The target was a phage tail protein from Micromonospora.

Target sequence: MATLTLTKLWINHAGTGAAIAAQSAPGRTRTITTPGQVQTYAAGTRRPIAAGTRDDTYTFTLRLITTAQLDTLTSWIGQPVQIRNDRGLLLHATYFAIDTADIRGEHRYDATITAHTIGPPDEPALVL

Starting nanobody, numbered sequentially along the chain: QVQLVESGGGLVQAGGSLTLSCVASGRTSSLKYMGWFRQAPGKEREFVAAILGRHSGTNYADSVKGRFTISRDDAKNTVYLQMNSLKPEETAVYYCAAVSTLRISRDPDGFDYWGQGTQVTVSS

The two are predicted to dock like this:
């Protein structure tokens, strides 16, 4: 019988292979956007204009991570990582910020990260 | 309220070394993350390096890894940037920045406090 770890994430540094495994909050969100606008022409006709590159992100919250894990995640800001979840997702991505919350009296942190995929969805690419 | 004061800037020959200092004063116990940005004429501010306020976690821009080292002296509320093997393109105003919020990032818009900057000029 397969056992699902419904709230777990693994993050590996792509260059060193170093890893963090942590519980995640529910509500992990995959979002795909394409910047664009609607242009109005003479006579009121409106047409979409796509601008910029498709952005494919994965937002998650790691629960109750240690100081050492937060230090490690901080050192990886802006670097390529691999992100795996308990549902079979594998992303090659980078992130640029960590939103933290101190957990009262425990020297533990919740960390929310929005990771941006590198290349096509679910496939690695080195072009940013 | 936090005040940041940089020192240690100046003129240095290419390949040389320089140490910048940033002294924090005021409500420094609330600071979570301190670091350095730089801005060359006509360019946007660029992240250089940062260090967590009560941790050992550091982060460096790719362009400075292996040459620059950020460190802190908690007793003096001071953050240092040791810059080795300096290149002429690293001529810029270097700014100390700090944040008391719970967001750790390289984005200058995420930093609450800024120093006035110190000029570093690397001659060829």
């Amino acid at each position: 019988m397969a056992t699902l770890t419904l709230t777990k994430l693994w993050i590996n540094h792509a260059g060193t292979g170093a890893a963090i495994a942590a519980q995640s909050a529910p509500g992990r969100t995959r979002t795909i956007t394409t910047p664009g606008q609607v242009q109005t022409y003479a006579a009121g006709t409106r047409r979409p204009i796509a601008a910029g590159t498709r952005d494919d992100t994965y937002t998650f919250t790691l629960r109750l991570i240690t100081t050492a894990q937060l230090d490690t995640l901080t050192s990886w800001i802006g670097q390529p990582v691999q992100i795996r979840n308990d549902r079979g997702l594998l992303l090659h991505a980078t992130y640029f910020a960590i939103d933290t919350a101190d957990i009262r009296g425990e020297h533990r942190y919740d960390a929310t990260i929005t990771a941006h995929t590198i290349g096509p969805p679910d496939e690695p690419a080195l072009v940013l | 309220q936090v005040q940041l004061v940089e020192s240690g800037g100046g003129l240095v020959q290419a390949g040389g070394s320089l140490t910048l200092s940033c002294v924090a004063s005021g409500r420094t116990s609330s600071l979570k993350y301190m670091g350095w940005f730089r801005q060359a004429p006509g360019k946007e501010r660029e992240f250089v390096a940062a260090i967590l306020g009560r941790h050992s976690g550091t982060n460096y821009a790719d362009s400075v890894k292996g040459r620059f080292t950020i460190s802190r002296d908690d007793a003096k509320n001071t953050v240092y940037l040791q810059m080795n093997s300096l290149k002429p393109e690293e001529t810029a105003v270097y700014y100390c920045a700090a944040v008391s919020t719970l967001r750790i990032s390289r984005d200058p818009d995420g930093f609450d406090y800024w120093g006035q900057g110190t000029q570093v000029t690397v001659s060829s």

Every structure and outcome described here was predicted by computer, and none was measured.

## Mutant 1: All three CDRs

The first mutant combined Lys32→Gln in CDR1, Gly57→Asp and Thr58→Val in CDR2, and Arg106→Lys in CDR3. It was expected to be a weaker binder than the starting design, which remained the incumbent.

Lys32 had made no lasting contact, while Gly57 and Thr58 had brushed a target helix at Asp71, Thr74 and Ser75. Arg106 had rested against the target's Ile77 and hydrogen-bonded to its backbone. The mutant could not be placed reliably on the target. An aspartate beside the target's Asp71 might have been repelled, but no single edit could be blamed.

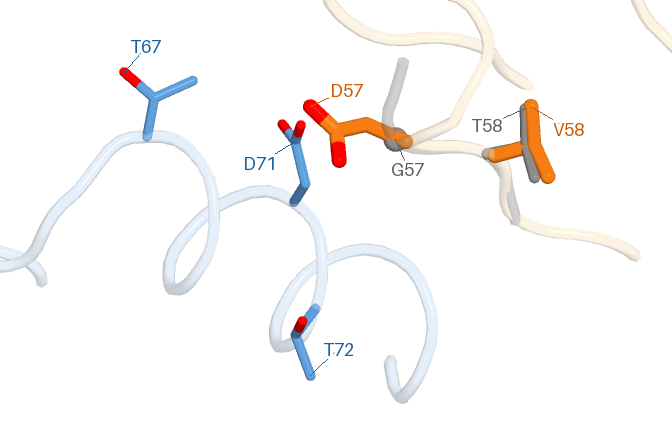
Gly57→Asp and Thr58→Val, overlaid on the earlier pose near Thr67, Asp71 and Thr72, with old side chains in gray, new ones in orange and target residues in blue. Here and below, any dashes link polar atoms that lie close in one sampled model; the text goes by what most predictions agree on, which may be fewer bonds.

## Mutant 2: Position 59

On its own, Asn59→Ile in CDR2 was predicted to diminish binding. The asparagine had hydrogen-bonded to the target backbone at Thr74, Ser75 and Ile77, where the helix gives way to a loop. Backbone groups at a helix end often need polar partners, and isoleucine's side chain cannot be one. That may be why no dependable binding mode emerged.

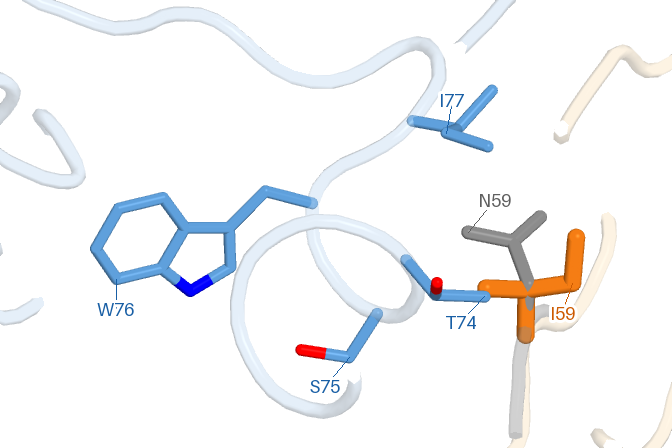
Asn59→Ile, overlaid on the earlier pose beside the target's Thr74, Ser75, Trp76 and Ile77.

## Mutant 3: Position 33

Tyr33→Leu in CDR1 was computed to be highly favorable, and this mutant became the incumbent. The tyrosine had only grazed the target's Thr74, and the leucine made no persistent contact, so direct contacts did not explain the gain. Perhaps removing the bulky ring let the neighboring loops settle better.

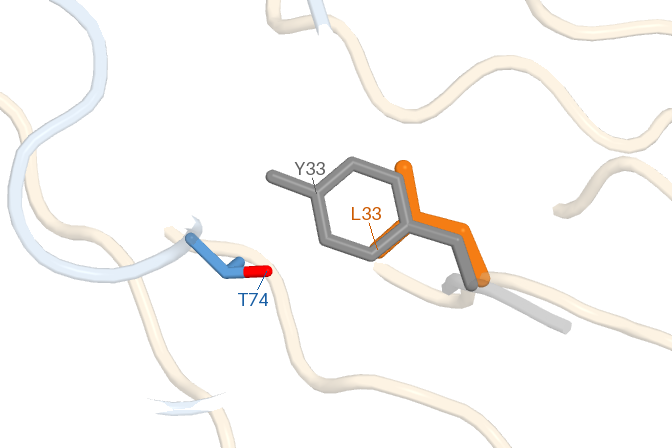
Tyr33→Leu near the target's Thr74.

## Mutant 4: Positions 52, 56, 104 and 105

Leu52→Asp and Ser56→Tyr in CDR2, joined by Ile104→Gln and Ser105→Leu in CDR3, gave what was expected to be a much weaker binder.

In the incumbent, Leu52 lay against the target's Thr74, Ser56 hydrogen-bonded to Asp71, and Ser105 skimmed Phe96 and Ala97. Ile104 nestled against the target's Leu70 and Thr100 while pairing its backbone with Ile98. The mutant's position on the target was uncertain. Making both Leu52 and Ile104 polar plausibly spoiled the hydrophobic packing, though the edits were not separated.

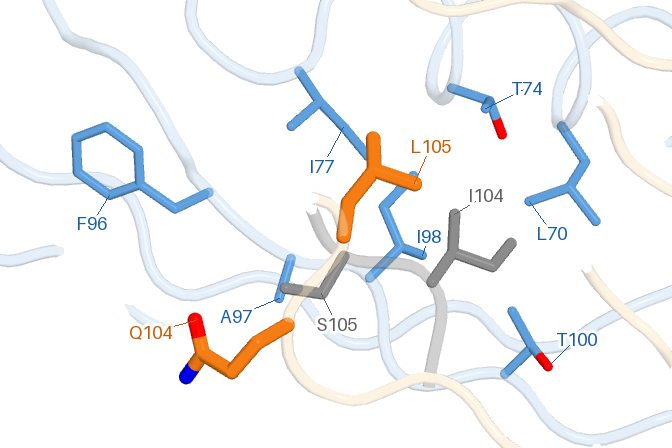
Ile104→Gln and Ser105→Leu, overlaid on the earlier pose among the target's Leu70, Phe96, Ala97, Ile98 and Thr100.

## Mutant 5: Position 102

The CDR3 edit Leu102→Arg was computed to be unfavorable. Like the leucine, the arginine leaned on Thr100 in a target strand and hydrogen-bonded to it through the backbone. It also added a salt bridge to the target's Asp102, as did the binder's Arg54.

The contacts alone therefore did not account for the loss. Exposed salt bridges often contribute little, because both partners must give up water, and leucine's compact shape may have suited the site better.

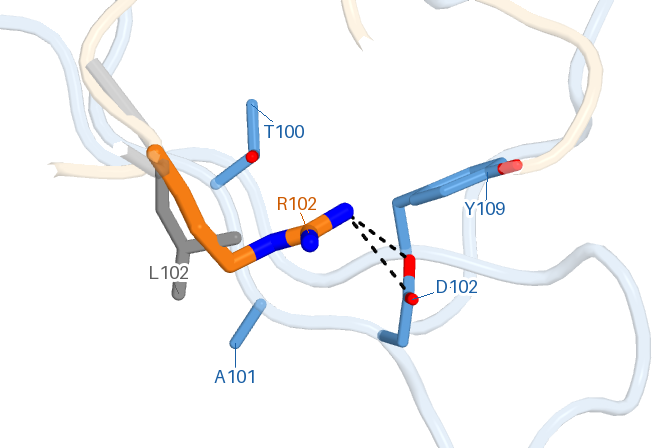
Leu102→Arg beside the target's Thr100, Ala101, Asp102 and Tyr109.

## Mutant 6: Positions 52 and 102 to 104

This mutant carried Leu52→Arg, Leu102→Ile, Arg103→Lys and Ile104→Gly. Together they were predicted to diminish binding sharply.

The binder's residues 102 to 104 had run along the target strand, with Arg103 covering Ala97 and Asp99 and forming a salt bridge to the latter. No trustworthy pose remained. Lysine kept the charge, but glycine removed the side chain that had reached the target's Leu70, and Arg52 brought a charge to a packing site. Either could have contributed.

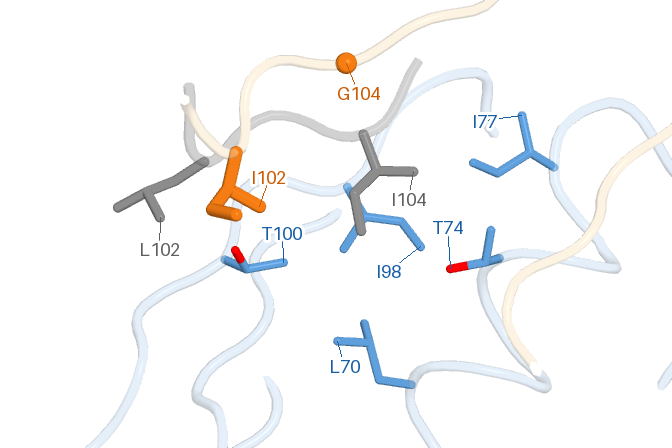
Ile104→Gly and Leu102→Ile, overlaid on the earlier pose near the target's Leu70, Ile98 and Thr100.

## Mutant 7: Positions 55 to 57 and 103

A far weaker binder was expected from His55→Tyr, Ser56→Arg, Gly57→Gln and Arg103→Thr.

The target's Asp71 had been a hub for CDR2, taking hydrogen bonds from His55, Ser56 and the backbone of Gly57. His55 had also touched the target's Thr67 and hydrogen-bonded to its Tyr109. The mutant found no clear seat. Larger side chains may have crowded the helix, and threonine could not replace Arg103's salt bridge to the target's Asp99.

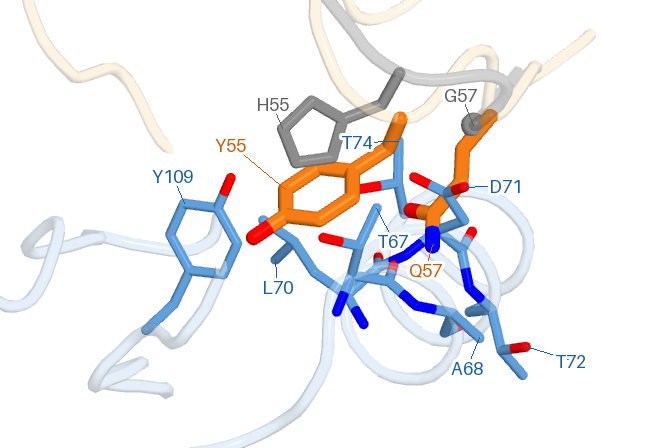
His55→Tyr and Gly57→Gln, overlaid on the earlier pose near the target's Thr67, Asp71, Thr74 and Tyr109.

## Mutant 8: Position 55

The single CDR2 edit His55→Leu was computed to be strongly unfavorable. Leucine still met the target's Thr67 and Asp71 and newly reached Leu70, but the histidine's hydrogen bonds to Asp71 and Tyr109 were gone. In this version of the nanobody, the added hydrophobic contact apparently did not make up for them.

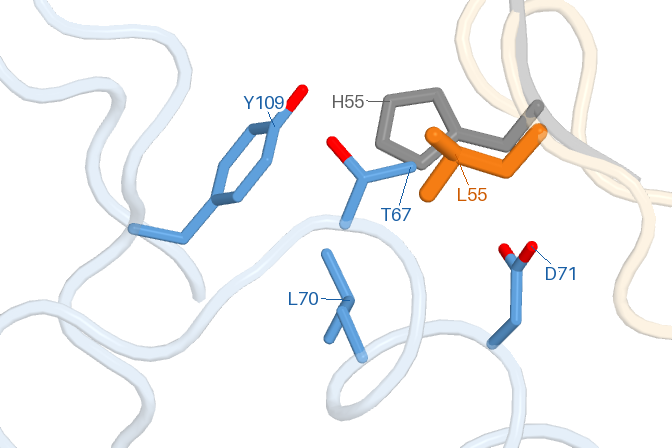
His55→Leu among the target's Thr67, Leu70, Asp71 and Tyr109.

## Mutant 9: Positions 56, 57, 103 and 104

Ser56→Thr, Gly57→Leu, Arg103→Lys and Ile104→Leu were predicted to diminish binding greatly. The original residues had held the target's Asp71, Asp99 and Leu70, whereas the mutant yielded no reliable complex.

Apart from the glycine replacement, these edits were chemically conservative. Leucine may not have fitted where Gly57 approached the helix, or several small changes of shape may have added up.

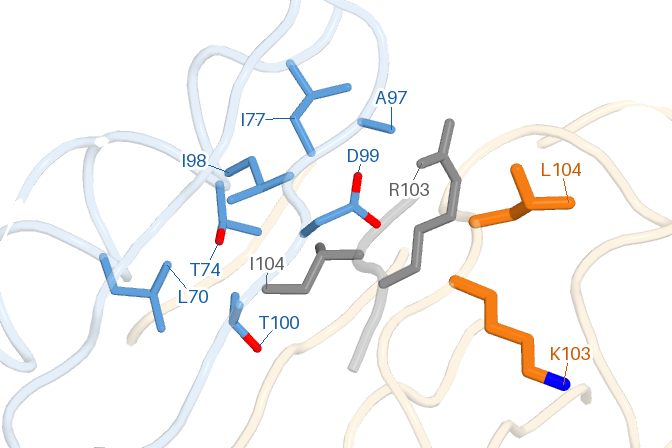
Ile104→Leu and Arg103→Lys, overlaid on the earlier pose near the target's Leu70, Ala97, Ile98, Asp99 and Thr100.

## Mutant 10: Position 52

With Leu52→Glu as its only edit, this mutant was expected to be a much weaker binder. Leucine had sat against the target's Thr74, and with glutamate the pose became uncertain. A charge is costly to bury, and this one would also have lain near the target's Asp71. The site probably preferred a nonpolar side chain, consistent with the earlier mutants carrying aspartate or arginine there.

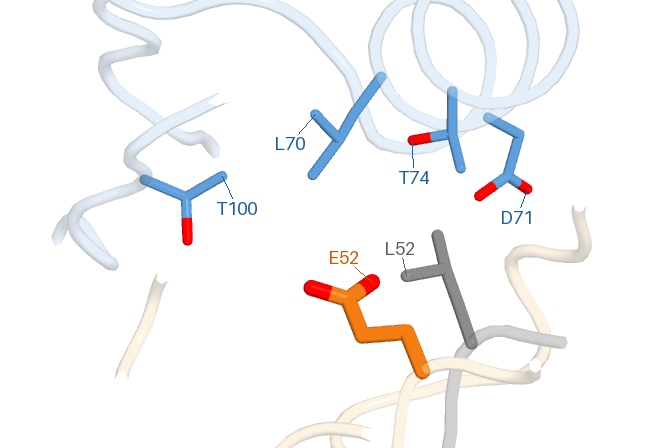
Leu52→Glu with the target's Leu70, Asp71, Thr74 and Thr100.

## Mutant 11: Positions 56, 58, 102 and 103

The combination of Ser56→Arg, Thr58→Ser, Leu102→Met and Arg103→Tyr was computed to be very unfavorable. It altered the binder's contacts with both the target helix, at Asp71, and the strand, at Asp99 and Thr100, and no convincing arrangement was found. Tyrosine could not supply Arg103's positive charge, although the other edits may have mattered as much.

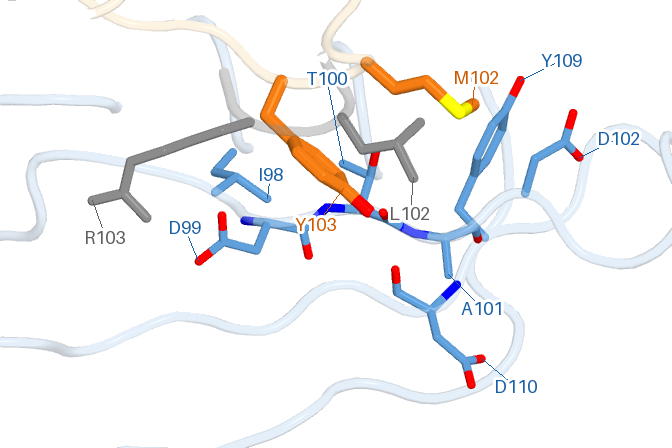
Arg103→Tyr and Leu102→Met, overlaid on the earlier pose near the target's Asp99, Thr100 and Asp102.

## Mutant 12: Position 102

Taken alone, Leu102→Met was predicted to diminish binding substantially. Methionine kept the packing and backbone hydrogen bonds at the target's Thr100 and extended to Ala101, so no lost contact explained the result. As with arginine, a longer, more flexible side chain may have cost more to hold in place than it returned.

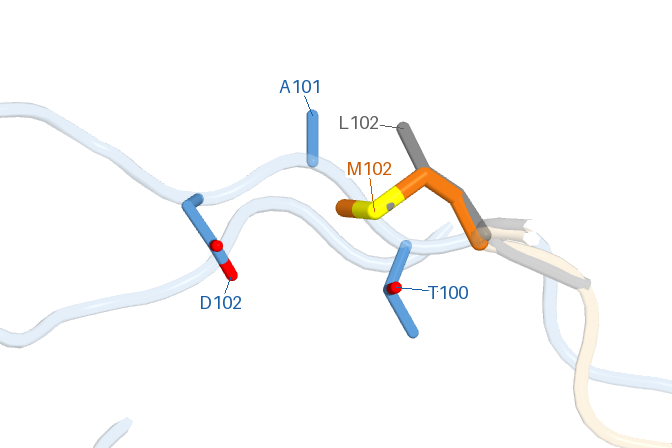
Leu102→Met beside the target's Thr100, Ala101 and Asp102.

## Mutant 13: Positions 57, 59, 102 and 106

Gly57→Leu, Asn59→Gly, Leu102→Asp and Arg106→Lys made for a mutant expected to bind far more weakly. Its placement on the target was unresolved. Glycine lacked the amide with which Asn59 had held the end of the target helix, and the new aspartate would have sat near the target's own Asp102. Both were plausible liabilities, though neither was isolated.

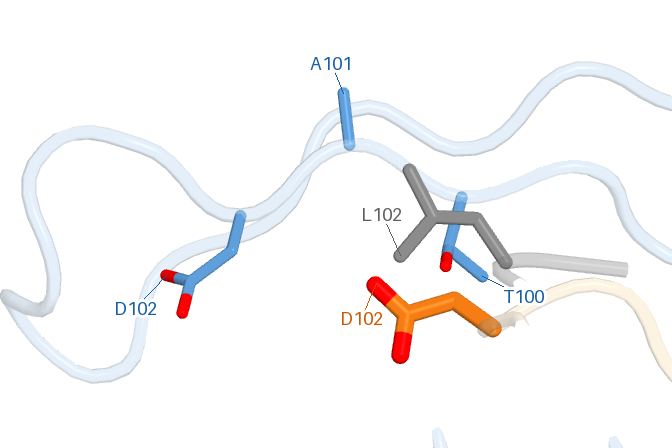
Leu102→Asp, overlaid on the earlier pose near the target's Thr100, Ala101 and Asp102.

## Mutant 14: Position 104

Ile104→Val in CDR3 was computed to be strongly unfavorable. Isoleucine had spanned the target's helix and strand, touching Leu70 and Thr100 while its backbone bonded to Ile98. Valine is just one carbon smaller, yet the complex could no longer be modelled with confidence. This suggested a snug hydrophobic site that needed isoleucine's reach and shape.

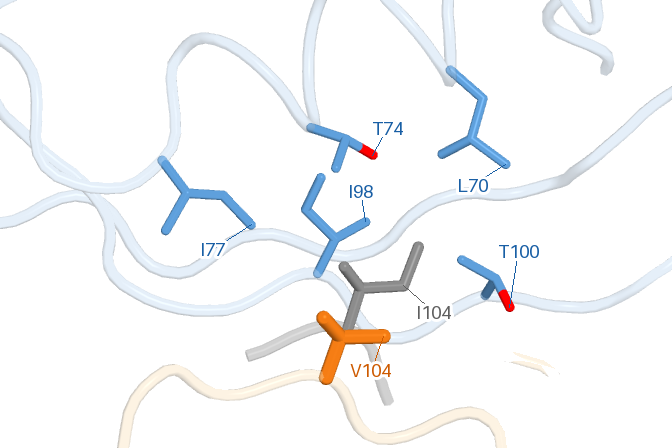
Ile104→Val, overlaid on the earlier pose among the target's Leu70, Thr74, Ile77, Ile98 and Thr100.

## Mutant 15: Position 105

Ser105→Thr in CDR3 was predicted to boost binding, and it joined Leu33 in a new incumbent. Both serine and threonine made only glancing contact with the target's Phe96 and Ala97, leaving the gain unexplained by contacts. Threonine favors extended backbones, so it may have steadied CDR3 alongside the target strand.

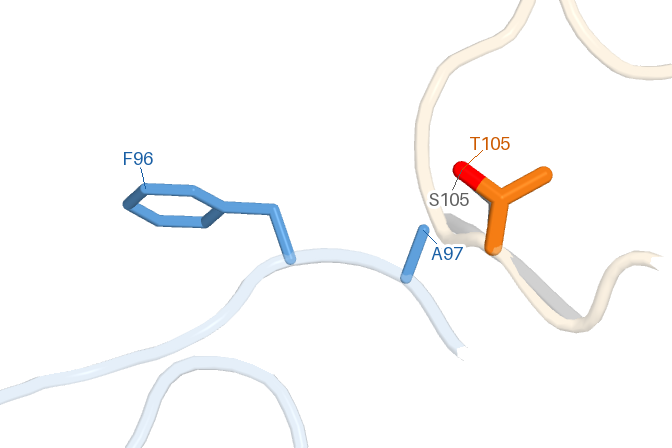
Ser105→Thr next to the target's Phe96 and Ala97.

## Mutant 16: Positions 52, 57, 103 and 105

Next came Leu52→Arg, Gly57→Arg, Arg103→Tyr and Thr105→Gln, a set expected to give a much weaker binder. No credible pose was obtained. Long, charged side chains replaced the leucine at the target's Thr74 and the glycine at Asp71, while the cationic partner for Asp99 disappeared. Any of these changes, or the loss of Thr105, could have been responsible.

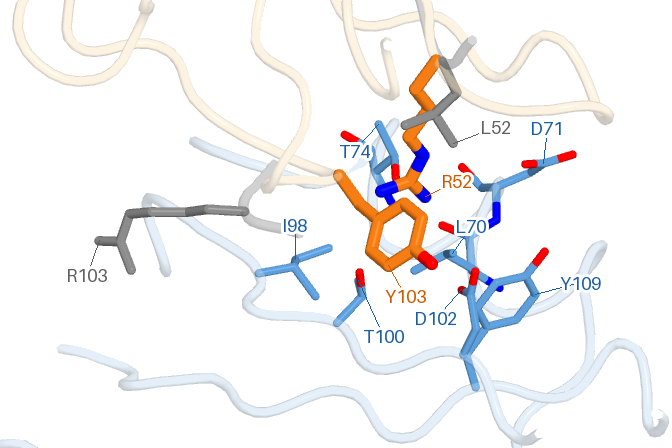
Arg103→Tyr and Leu52→Arg, overlaid on the earlier pose near the target's Asp71, Thr74, Ile98 and Thr100.

## Mutant 17: Positions 55, 56, 106 and 110

His55→Leu and Ser56→Lys in CDR2 were paired with Arg106→Ile and Gly110→Asp in CDR3. The mutant was expected to be a stronger binder and became the incumbent, keeping all four edits.

Leu55 fitted against the target's Thr67, Leu70 and Tyr109. Lys56 hydrogen-bonded to the target's Asp71 through its backbone, with no salt bridge seen. Ile106 gave up the arginine's hydrogen bond but stayed against the target's Ile77, a natural hydrophobic partner. Position 110 made no lasting contact before or after, and the binder's Ile104 gained a contact with Thr74.

His55→Leu had been computed to be unfavorable alone. By this stage, however, the incumbent's His55 no longer showed its hydrogen bonds, so there may have been less to lose. The accompanying edits may also have compensated, and none could be credited individually.

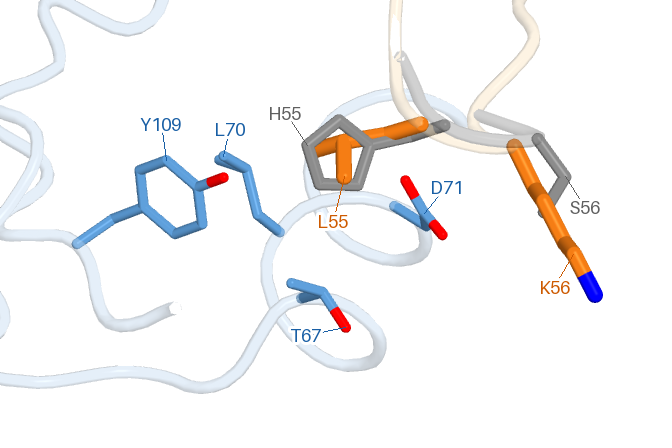
His55→Leu and Ser56→Lys among the target's Thr67, Leu70, Asp71 and Tyr109.

## The resulting design

Mutant 17 was the best design overall, carrying Tyr33→Leu, His55→Leu, Ser56→Lys, Ser105→Thr, Arg106→Ile and Gly110→Asp. Its interface was modelled with confidence, and it was expected to be a far stronger binder than the starting nanobody.

Final sequence: QVQLVESGGGLVQAGGSLTLSCVASGRTSSLKLMGWFRQAPGKEREFVAAILGRLKGTNYADSVKGRFTISRDDAKNTVYLQMNSLKPEETAVYYCAAVSTLRITIDPDDFDYWGQGTQVTVSS

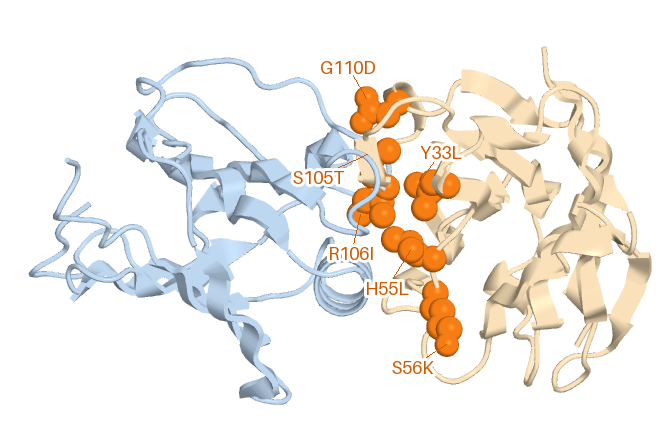
The whole final complex, with the target in pale blue, the binder in pale orange and side chains that differ from the start as orange spheres.

## What this target wants

The predictions favored a binder that gripped the target's helix with CDR2 and paired CDR3 with its strand. Along the strand, they favored leucine at binder position 102 against Thr100, arginine at 103 opposite Asp99, and isoleucine at 104, bonding to the Ile98 backbone and reaching Leu70. Threonine was preferred to serine at 105, and isoleucine at 106 was compatible with the target's Ile77.

Along the helix, they favored nonpolar Leu52 against the target's Thr74, hydrogen bonds from positions 56 and 57 to Asp71, and Asn59 as a polar partner for the backbone at the helix end. Leucine at 55 was part of a predicted gain only alongside other edits. At 33, leucine was strongly preferred to tyrosine despite making no steady contact.

The predictions argued against charge at 52, a hydrophobic replacement for Asn59, long flexible side chains at 102 and even a small trim at 104. Replacing Gly57 or Arg103 also always accompanied a predicted loss, although neither was changed alone.